A protein surface that mixes exposed aromatic rings with charges of both signs poses an awkward chemical problem. A binder has to cover the rings while leaving each nearby charge a partner or access to water. The target here, a KTSC domain-containing protein from Sphingosinicella humi, offered such a surface on its strands and loops, and the binder was a 125-residue nanobody. All structures and binding effects described here were predicted by computation, and none was measured.

The target sequence: MPPEVEFPDSTAVARAAYRPGDCVLDLWWRQDDGDRTGRRYRYFDVPKAKYCELLAVHRAGGSVGEFCNREIKSHFDYAPAEED

The starting nanobody: QVQLQESGGGLVQPGGSLRLSCAASGLTSDNYIIGWFRQAPGKEREFVAMIILSSRATDYADSVKGRFTISRDNGKNTVYLQMDSLKPEDTAVYYCAARKLGHHQVTDPSNYNSWGQGTQVTVSS

In silico complex, binder last:
């Protein structure tokens, strides 16, 4: 399992994990208010630079959910993934 | 216009192997996803595996992980599904399907707009 980054302040995305060798970004989307786990989606062909942008938004206190909706969900094909 | 032709189906014993081929023509670029789906009698068409032609990224249904391998021929637009350790529950008509890259769920057959006619795979003793 690649390292996960948690987003406790995001109402939309609980955490992310990125596999740079495969260019796969996992995002856990919260299904309702208070959902600590989220549902995992696997996004294909996500460049490492795009993941670095996500982390930079997080570190700057910006909206991770807004970034992921704008920059990830609307640009990359994906599959739902079951938890390991 | 994208056209797809499956081949390689047949009858095989449990534990056996089969290799399906999907010959694609009319692709305007490598910006396509080729997926394999299967449909058993009385069931809905279900996702098996997919490959993005440009990056060769792949994904598999949980029921086939570790047993099936999707790949692309270096000779361009032929995609293979190598099926090992076959089980009776793998019996189905197997379809290949294609669509352009986008931002959609790769496992949903409704997102694919080009389909082959199917090839029967039967796993029985």
């Amino acid at each position: 399992m690649p390292p996960e980054v948690e987003f406790p302040d995001s109402t939309a995305v609980a955490r992310a994990a990125y596999r740079p060798g495969d260019c796969v970004l996992d995002l856990w989307w919260r299904q309702d208010d208070g959902d600590r786990t989220g549902r995992r989606y696997r996004y294909f062909d996500v460049p490492k630079a795009k993941y670095c942008e996500l982390l930079a938004v997080h570190r700057a206190g910006g909206s991770v959910g807004e970034f992921c909706n704008r920059e990830i969900k609307s640009h990359f094909d994906y599959a739902p993934a079951e938890e390991d | 216009q994208v056209q797809l032709q499956e081949s390689g189906g047949g009858l095989v014993q449990p534990g056996g192997s089969l290799r399906l081929s999907c010959a694609a023509s009319g692709l305007t670029s490598d910006n396509y996803i080729i997926g394999w789906f299967r449909q058993a009698p009385g069931k809905e068409r279900e996702f098996v595996a997919m490959i993005i032609l440009s990056s060769r990224a792949t994904d598999y249904a949980d029921s086939v992980k570790g047993r099936f391998t999707i790949s692309r021929d270096n000779g361009k637009n032929t995609v293979y599904l190598q099926m090992d350790s076959l089980k009776p529950e793998d019996t189905a008509v197997y379809y290949c399907a294609a669509r352009k890259l986008g931002h959609h769920q790769v496992t949903d057959p409704s997102n694919y707009n080009s389909w082959g006619q199917g090839t029967q795979v039967t796993v029985s003793s």

Residues are numbered sequentially along each chain, without antibody-specific numbering. Every swap was made in the nanobody and judged against the baseline, the best design up to that point.

The first trial was Asp59Tyr, in the binding loop CDR2. The aspartate formed a salt bridge with the target's Arg42 and lay against its Phe44. The variant was predicted to bind about as well as the baseline, so Asp59 stayed. Tyrosine gave up the salt bridge but touched the target's Phe44 and Ala79 and hydrogen-bonded to the backbone of Pro80, apparently an even trade.

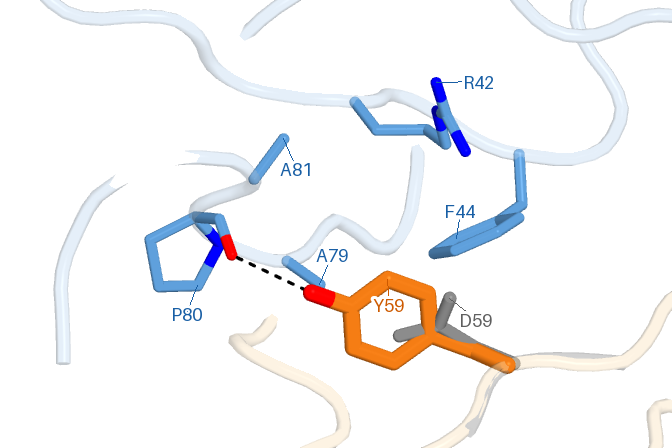
Asp59Tyr near the target's Arg42, Phe44, Ala79 and Pro80, with the old side chain gray, the new one orange and target residues blue. Each close-up shows one of several predicted models, with close polar atoms joined by dashes; only those that persist from model to model count as bonds in the text.

Next came Ile52Val with Ser55Thr, also in CDR2. Ile52 rested on the target's Phe44, and Ser55 hydrogen-bonded to its Asp45. Predicted affinity rose, and both swaps entered the baseline. Val52 kept the ring contact, while Thr55 nestled against the target's Asp22 and bonded to its backbone. The binder's Ala57 now reached Asp22 and Phe44, and its Leu101 reached Asp45. The loop seemed to sit more snugly, though this trial could not divide the credit.

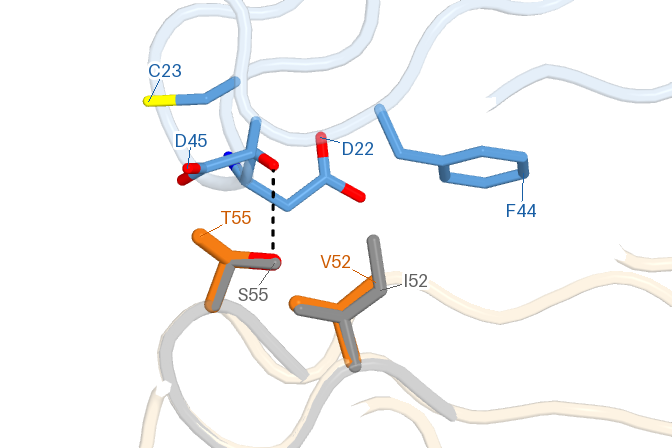
Ile52Val and Ser55Thr by the target's Asp22, Cys23, Phe44 and Asp45, with the old binder laid onto the new pose.

Gln105Arg changed a CDR3 residue that lay across the target's Tyr78 and Pro80. The variant was modelled as a stronger binder and became the baseline. Arginine kept both contacts, and the binder's framework residue Asp62 gained a backbone hydrogen bond to the target's Glu82. Yet Arg105 sat near the target's Arg39, and the binder's Lys65 near Arg40. With like charges brought together, the contacts explained the gain only partly.

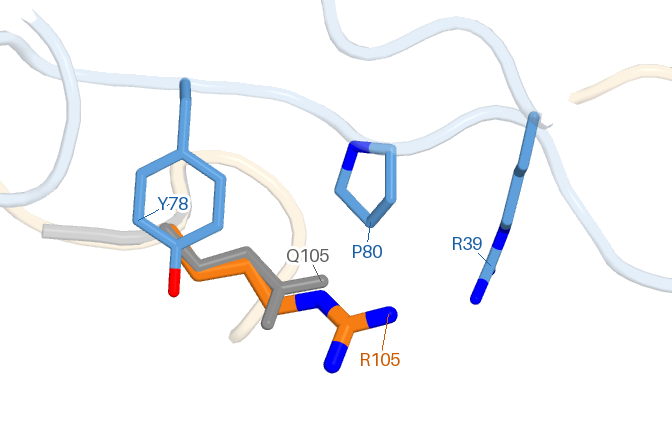
Gln105Arg beside the target's Arg39, Tyr78 and Pro80.

Arg99Lys altered the CDR3 residue that made a salt bridge with the target's Asp77. In silico, it raised affinity, and it was carried forward. Lysine made the same bridge. Its compact charged tip may have fitted better than arginine's broad one, but no change in contacts accounted for the difference.

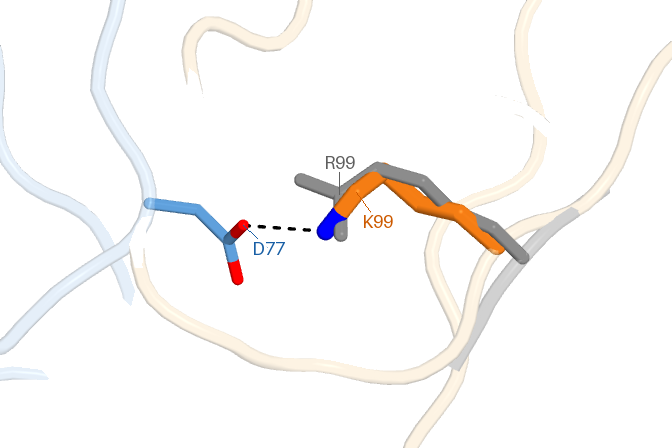
Arg99Lys and the target's Asp77.

Thr55Ser restored the original residue where threonine touched the target's Asp22 and bonded to its backbone. This variant was expected to bind less tightly than the baseline, and Thr55 remained. Serine kept both interactions, so threonine's extra methyl group probably helped by filling space or steadying the loop.

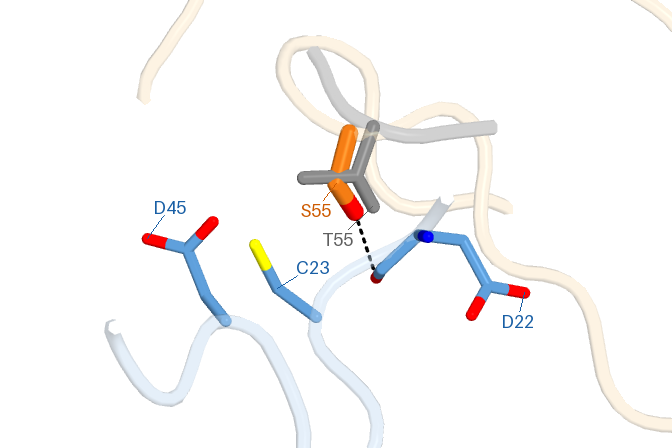
Thr55Ser near the target's Asp22, Cys23 and Asp45.

Then came Met50Phe, at a CDR2 methionine pressed against the target's Phe44. Computed affinity fell sharply, and the swap was dropped. The new ring touched both Phe44 and Ala79 of the target, but the binder's Asp62 lost its hold on Glu82. A rigid ring may have shifted the nanobody where flexible methionine could mould itself to the surface.

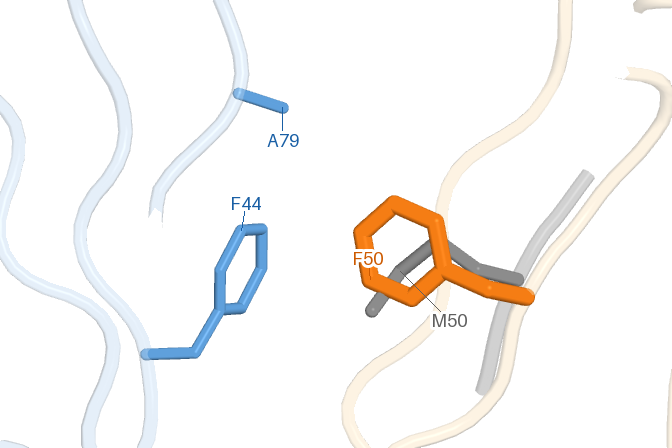
Met50Phe with the target's Phe44 and Ala79.

Leu101His and Arg105Ile were tried together in CDR3. Leu101 leaned on the target's Asp45, and Arg105 on its Tyr78 and Pro80. The model made this a weaker binder, so neither was kept. His101 added a hydrogen bond to Asp45, and Ile105 retained the ring contacts without the like-charge pairing, but the bond from the binder's Asp62 to the target's Glu82 vanished. Either swap could have been responsible.

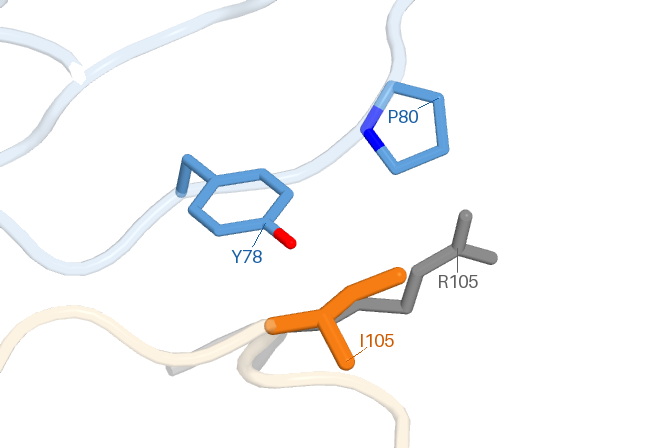
Arg105Ile against the target's Tyr78 and Pro80.

Ile33Arg, in CDR1, was paired with Met50Tyr. The old residues touched the target's Asp77 and Phe44, respectively. In silico, the pair lowered affinity greatly and was discarded. No reliable binding pose emerged, leaving no contacts to interpret. Crowding by a ring at position 50 would fit the phenylalanine result, though the long arginine may also have interfered.

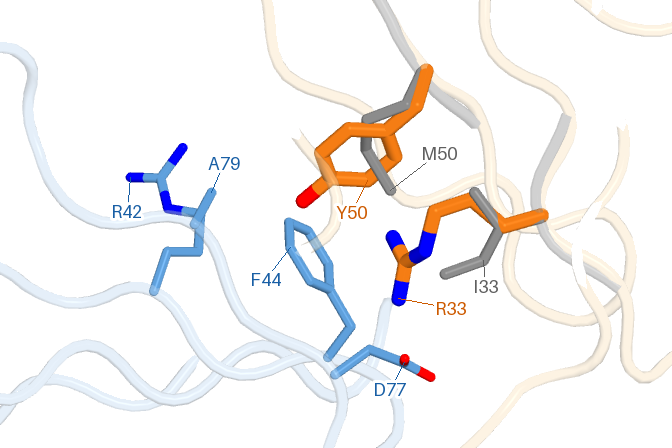
Ile33Arg and Met50Tyr near the target's Arg42, Phe44, Asp77 and Ala79, with the variant laid onto the earlier design's pose.

Arg105Gln put glutamine back in place of the arginine on the target's Tyr78 and Pro80. The variant was predicted to bind less tightly, and Arg105 stayed. Glutamine still touched both rings, but the binder's Asp59 lost its salt bridge to the target's Arg42, and Asp62 its bond to Glu82. This suggested that position 105 influenced how the whole nanobody sat.

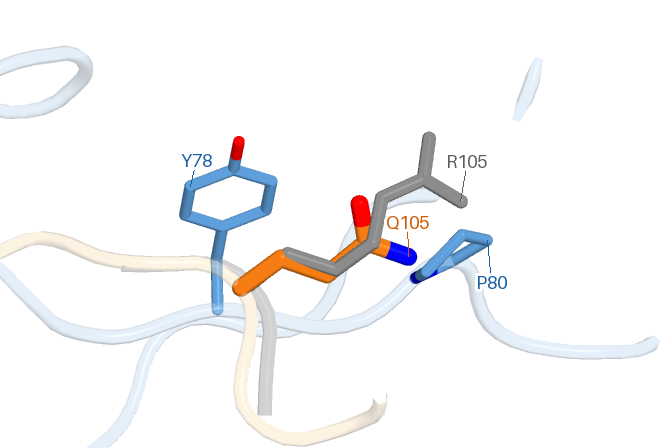
Arg105Gln at the target's Tyr78 and Pro80.

Thr55Gly and Leu101Ala trimmed the side chains that met the target's Asp22 and Asp45. Modelled affinity dropped steeply, and the baseline stood. Gly55 made no lasting contact, Ala101 only grazed the target's Asp77, and the binder's Ala57 came away from Asp22. A new hydrogen bond from the binder's Ser54 to Asp45 apparently could not repay the lost packing.

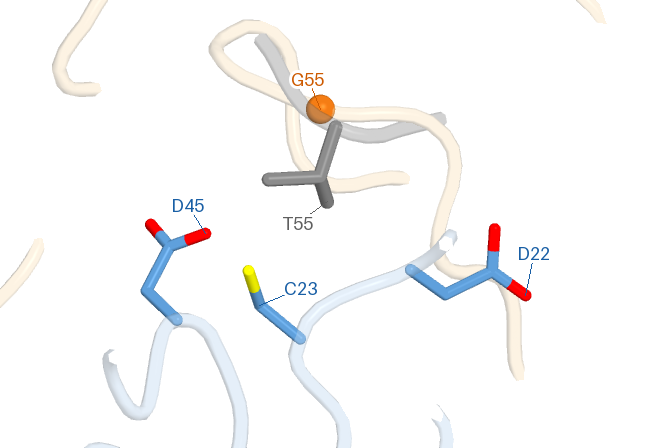
Thr55Gly near the target's Asp22, Cys23 and Asp45.

Arg105Trp exchanged the arginine lying on the target's Tyr78 and Pro80 for a large aromatic. The variant was computed to be a much weaker binder and was set aside. Tryptophan covered the same residues, and the binder's Thr55 picked up the target's Cys23, but the links to Arg42 and Glu82 disappeared, as with glutamine. Every residue tried at 105 touched the two rings, so that contact alone could not explain the preference for arginine.

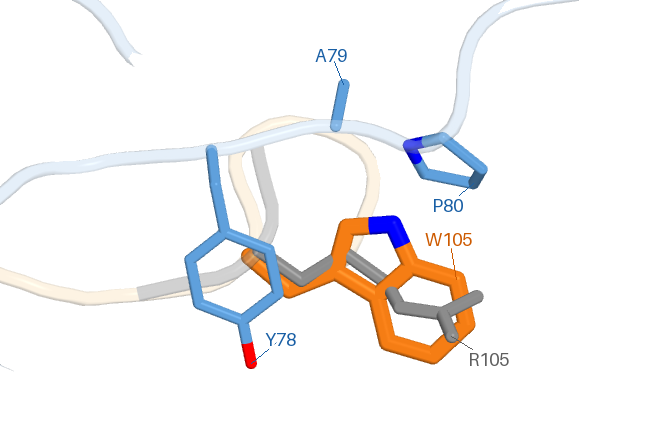
Arg105Trp beside the target's Tyr78, Ala79 and Pro80.

Leu101Asn and Gly102Lys changed neighbours in CDR3. Leu101 contacted the target's Asp45, while Gly102 used its backbone to hydrogen-bond with Asp77. In silico, affinity fell a long way, and neither swap was retained. Asn101 bonded to Asp45, and the binder's His103 to the backbone of the target's His75, but Lys102 lost glycine's bonds and scarcely reached Asp77. Disrupted backbone pairing was a plausible cause, though it was not isolated.

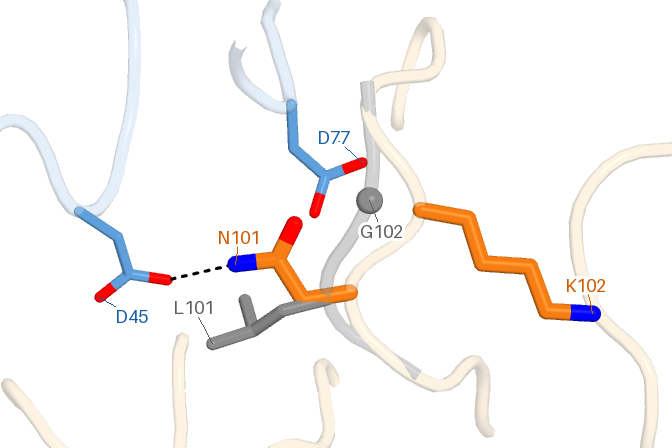
Leu101Asn and Gly102Lys with the target's Asp45 and Asp77.

Val52Tyr and Leu101Asp replaced the hydrophobic residues resting on the target's Phe44 and Asp45. The variant was expected to bind far less tightly and went no further. It gave no trustworthy pose. Tyrosine may have been too large for valine's place, and aspartate may have been repelled by the target's Asp45, but both explanations were conjecture.

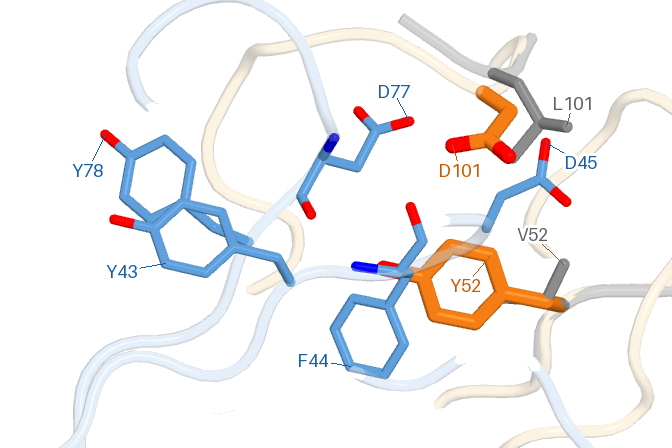
Val52Tyr and Leu101Asp near the target's Phe44, Asp45, Asp77 and Tyr78, with the variant laid onto the earlier design's pose.

Lys99Tyr came with Thr107Ala, both in CDR3. Lys99 held the salt bridge to the target's Asp77, while Thr107 only brushed Ala79 and Pro80. Predicted affinity was lowered, and the baseline was unchanged. Tyr99 touched Asp77 and hydrogen-bonded to it, Ala107 had no steady partner, and the binder's His103 lost its backbone bond to Asp77. A neutral hydroxyl was probably a poor substitute for a positive charge, although Ala107 may have contributed.

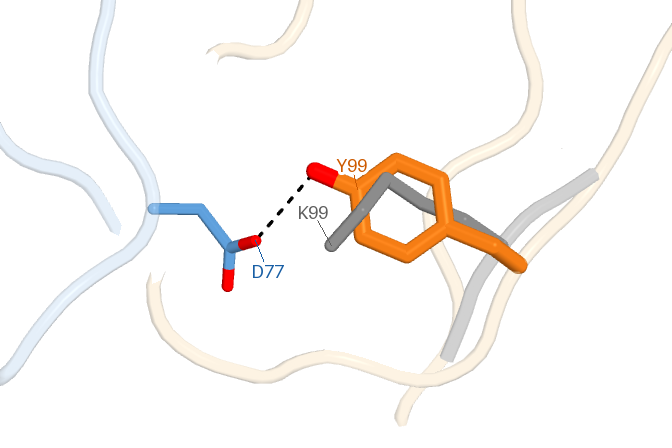
Lys99Tyr and the target's Asp77.

Asp59Val and Gly102Ser altered the salt bridge partner of the target's Arg42 and the glycine bonded to its Asp77. The variant was modelled as a weaker binder and was not adopted. Val59 traded the bridge for contact with the target's Phe44 and Ala79, while Ser102 kept the backbone bonds and added one from its hydroxyl. The binder's Lys65 gained a salt bridge to Asp84, but its His103 and Asp62 lost their bonds to Asp77 and Glu82. Since tyrosine had been tolerated at 59, the missing Arg42 bridge seemed an insufficient explanation.

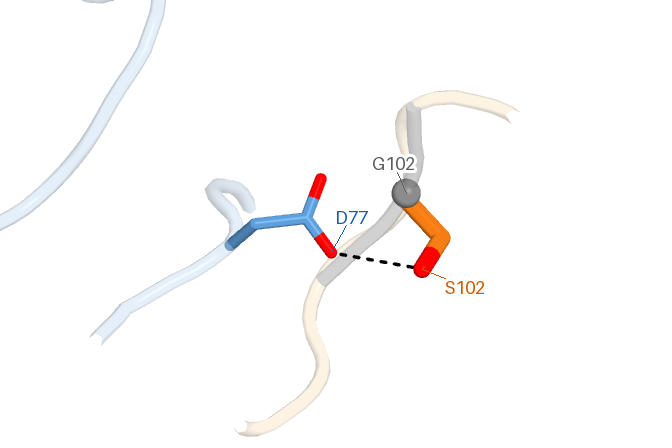
Gly102Ser beside the target's Asp77.

His103Arg and Val106Arg were combined in CDR3. His103 lay along the target's Ser74, His75 and Phe76 and bonded to Asp77. Val106 sat among the target's Phe44, Asp77, Tyr78 and Ala79, pairing backbones with Tyr78. In silico, affinity dropped drastically, and both swaps were rejected. The complex had no dependable pose. A long, charged residue would probably struggle in valine's enclosed spot, but the two effects could not be separated.

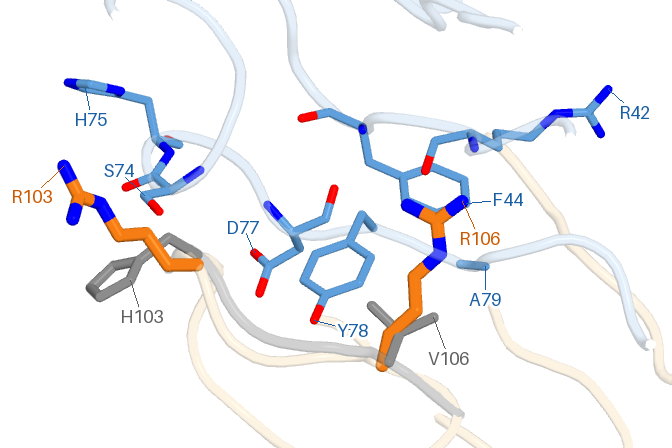
His103Arg and Val106Arg near the target's Arg42, Phe44, His75, Asp77 and Tyr78, with the variant laid onto the earlier design's pose.

His104Val changed a CDR3 residue whose backbone hydrogen-bonded to the target's Asp77 and Tyr78. The variant was predicted to bind about as well as the baseline, which kept its histidine. Valine preserved both bonds, suggesting that the main chain did the work here.

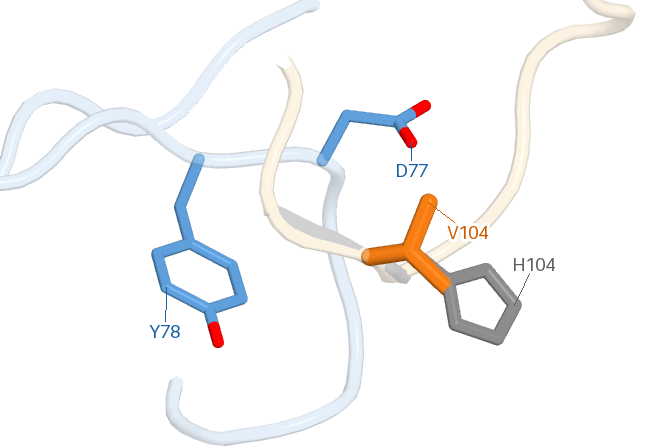
His104Val with the target's Asp77 and Tyr78.

Thr55Pro replaced the threonine that touched the target's Asp22 and bonded to its backbone. Computed affinity was sharply reduced, and threonine stayed. Proline contacted the target's Asp22 and Cys23 but made no hydrogen bond, and the binder's Asp62 lost its bond to Glu82. Proline has no hydrogen-bond donor and restricts the backbone, either of which could have unsettled CDR2.

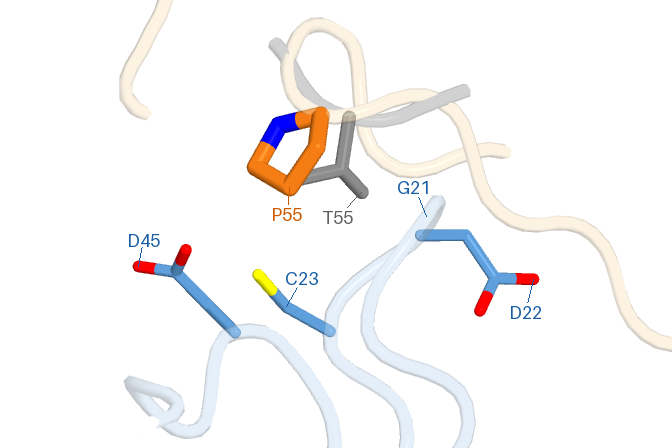
Thr55Pro near the target's Gly21, Asp22, Cys23 and Asp45.

The best design overall carried Ile52Val, Ser55Thr, Arg99Lys and Gln105Arg. It was predicted to bind far better than the starting nanobody, with a confidently modelled interface.

Its sequence: QVQLQESGGGLVQPGGSLRLSCAASGLTSDNYIIGWFRQAPGKEREFVAMIVLSTRATDYADSVKGRFTISRDNGKNTVYLQMDSLKPEDTAVYYCAAKKLGHHRVTDPSNYNSWGQGTQVTVSS

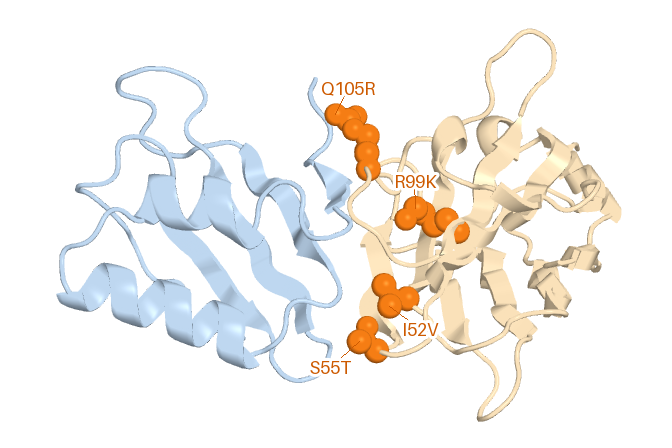
The whole final complex, with the target pale blue, the binder pale orange and the side chains that differ from the start as orange spheres.

The predictions favored a binder that paired its CDR3 backbone with the target's Asp77 and Tyr78, through positions 102, 104 and 106, with His103 lying along the adjacent target loop. Glycine at 102 was never bettered, while 104 accepted histidine or valine. Position 99 did best with a positive charge facing Asp77, lysine ahead of arginine. Around the target's Phe44, the favored side chains were nonpolar and modest in size: Met50, Val52, Ala57 and Val106. At the edges, the models preferred threonine at 55 against the target's Asp22, and arginine at 105 over Tyr78 and Pro80 despite the positive charge nearby. Position 59 could use either aspartate's salt bridge or tyrosine's broader contact.

The predictions argued against an aromatic ring at 50, serine or proline at 55, and glutamine or tryptophan at 105. They also disfavored bulk at 52, long charged residues at 33, 102, 103 and 106, and polar or tiny replacements for Leu101, though those warnings came only from paired swaps. A new contact at the swapped residue often accompanied weaker predicted binding, and the favored swaps added contacts while largely preserving the network already in place, or simply preserved it.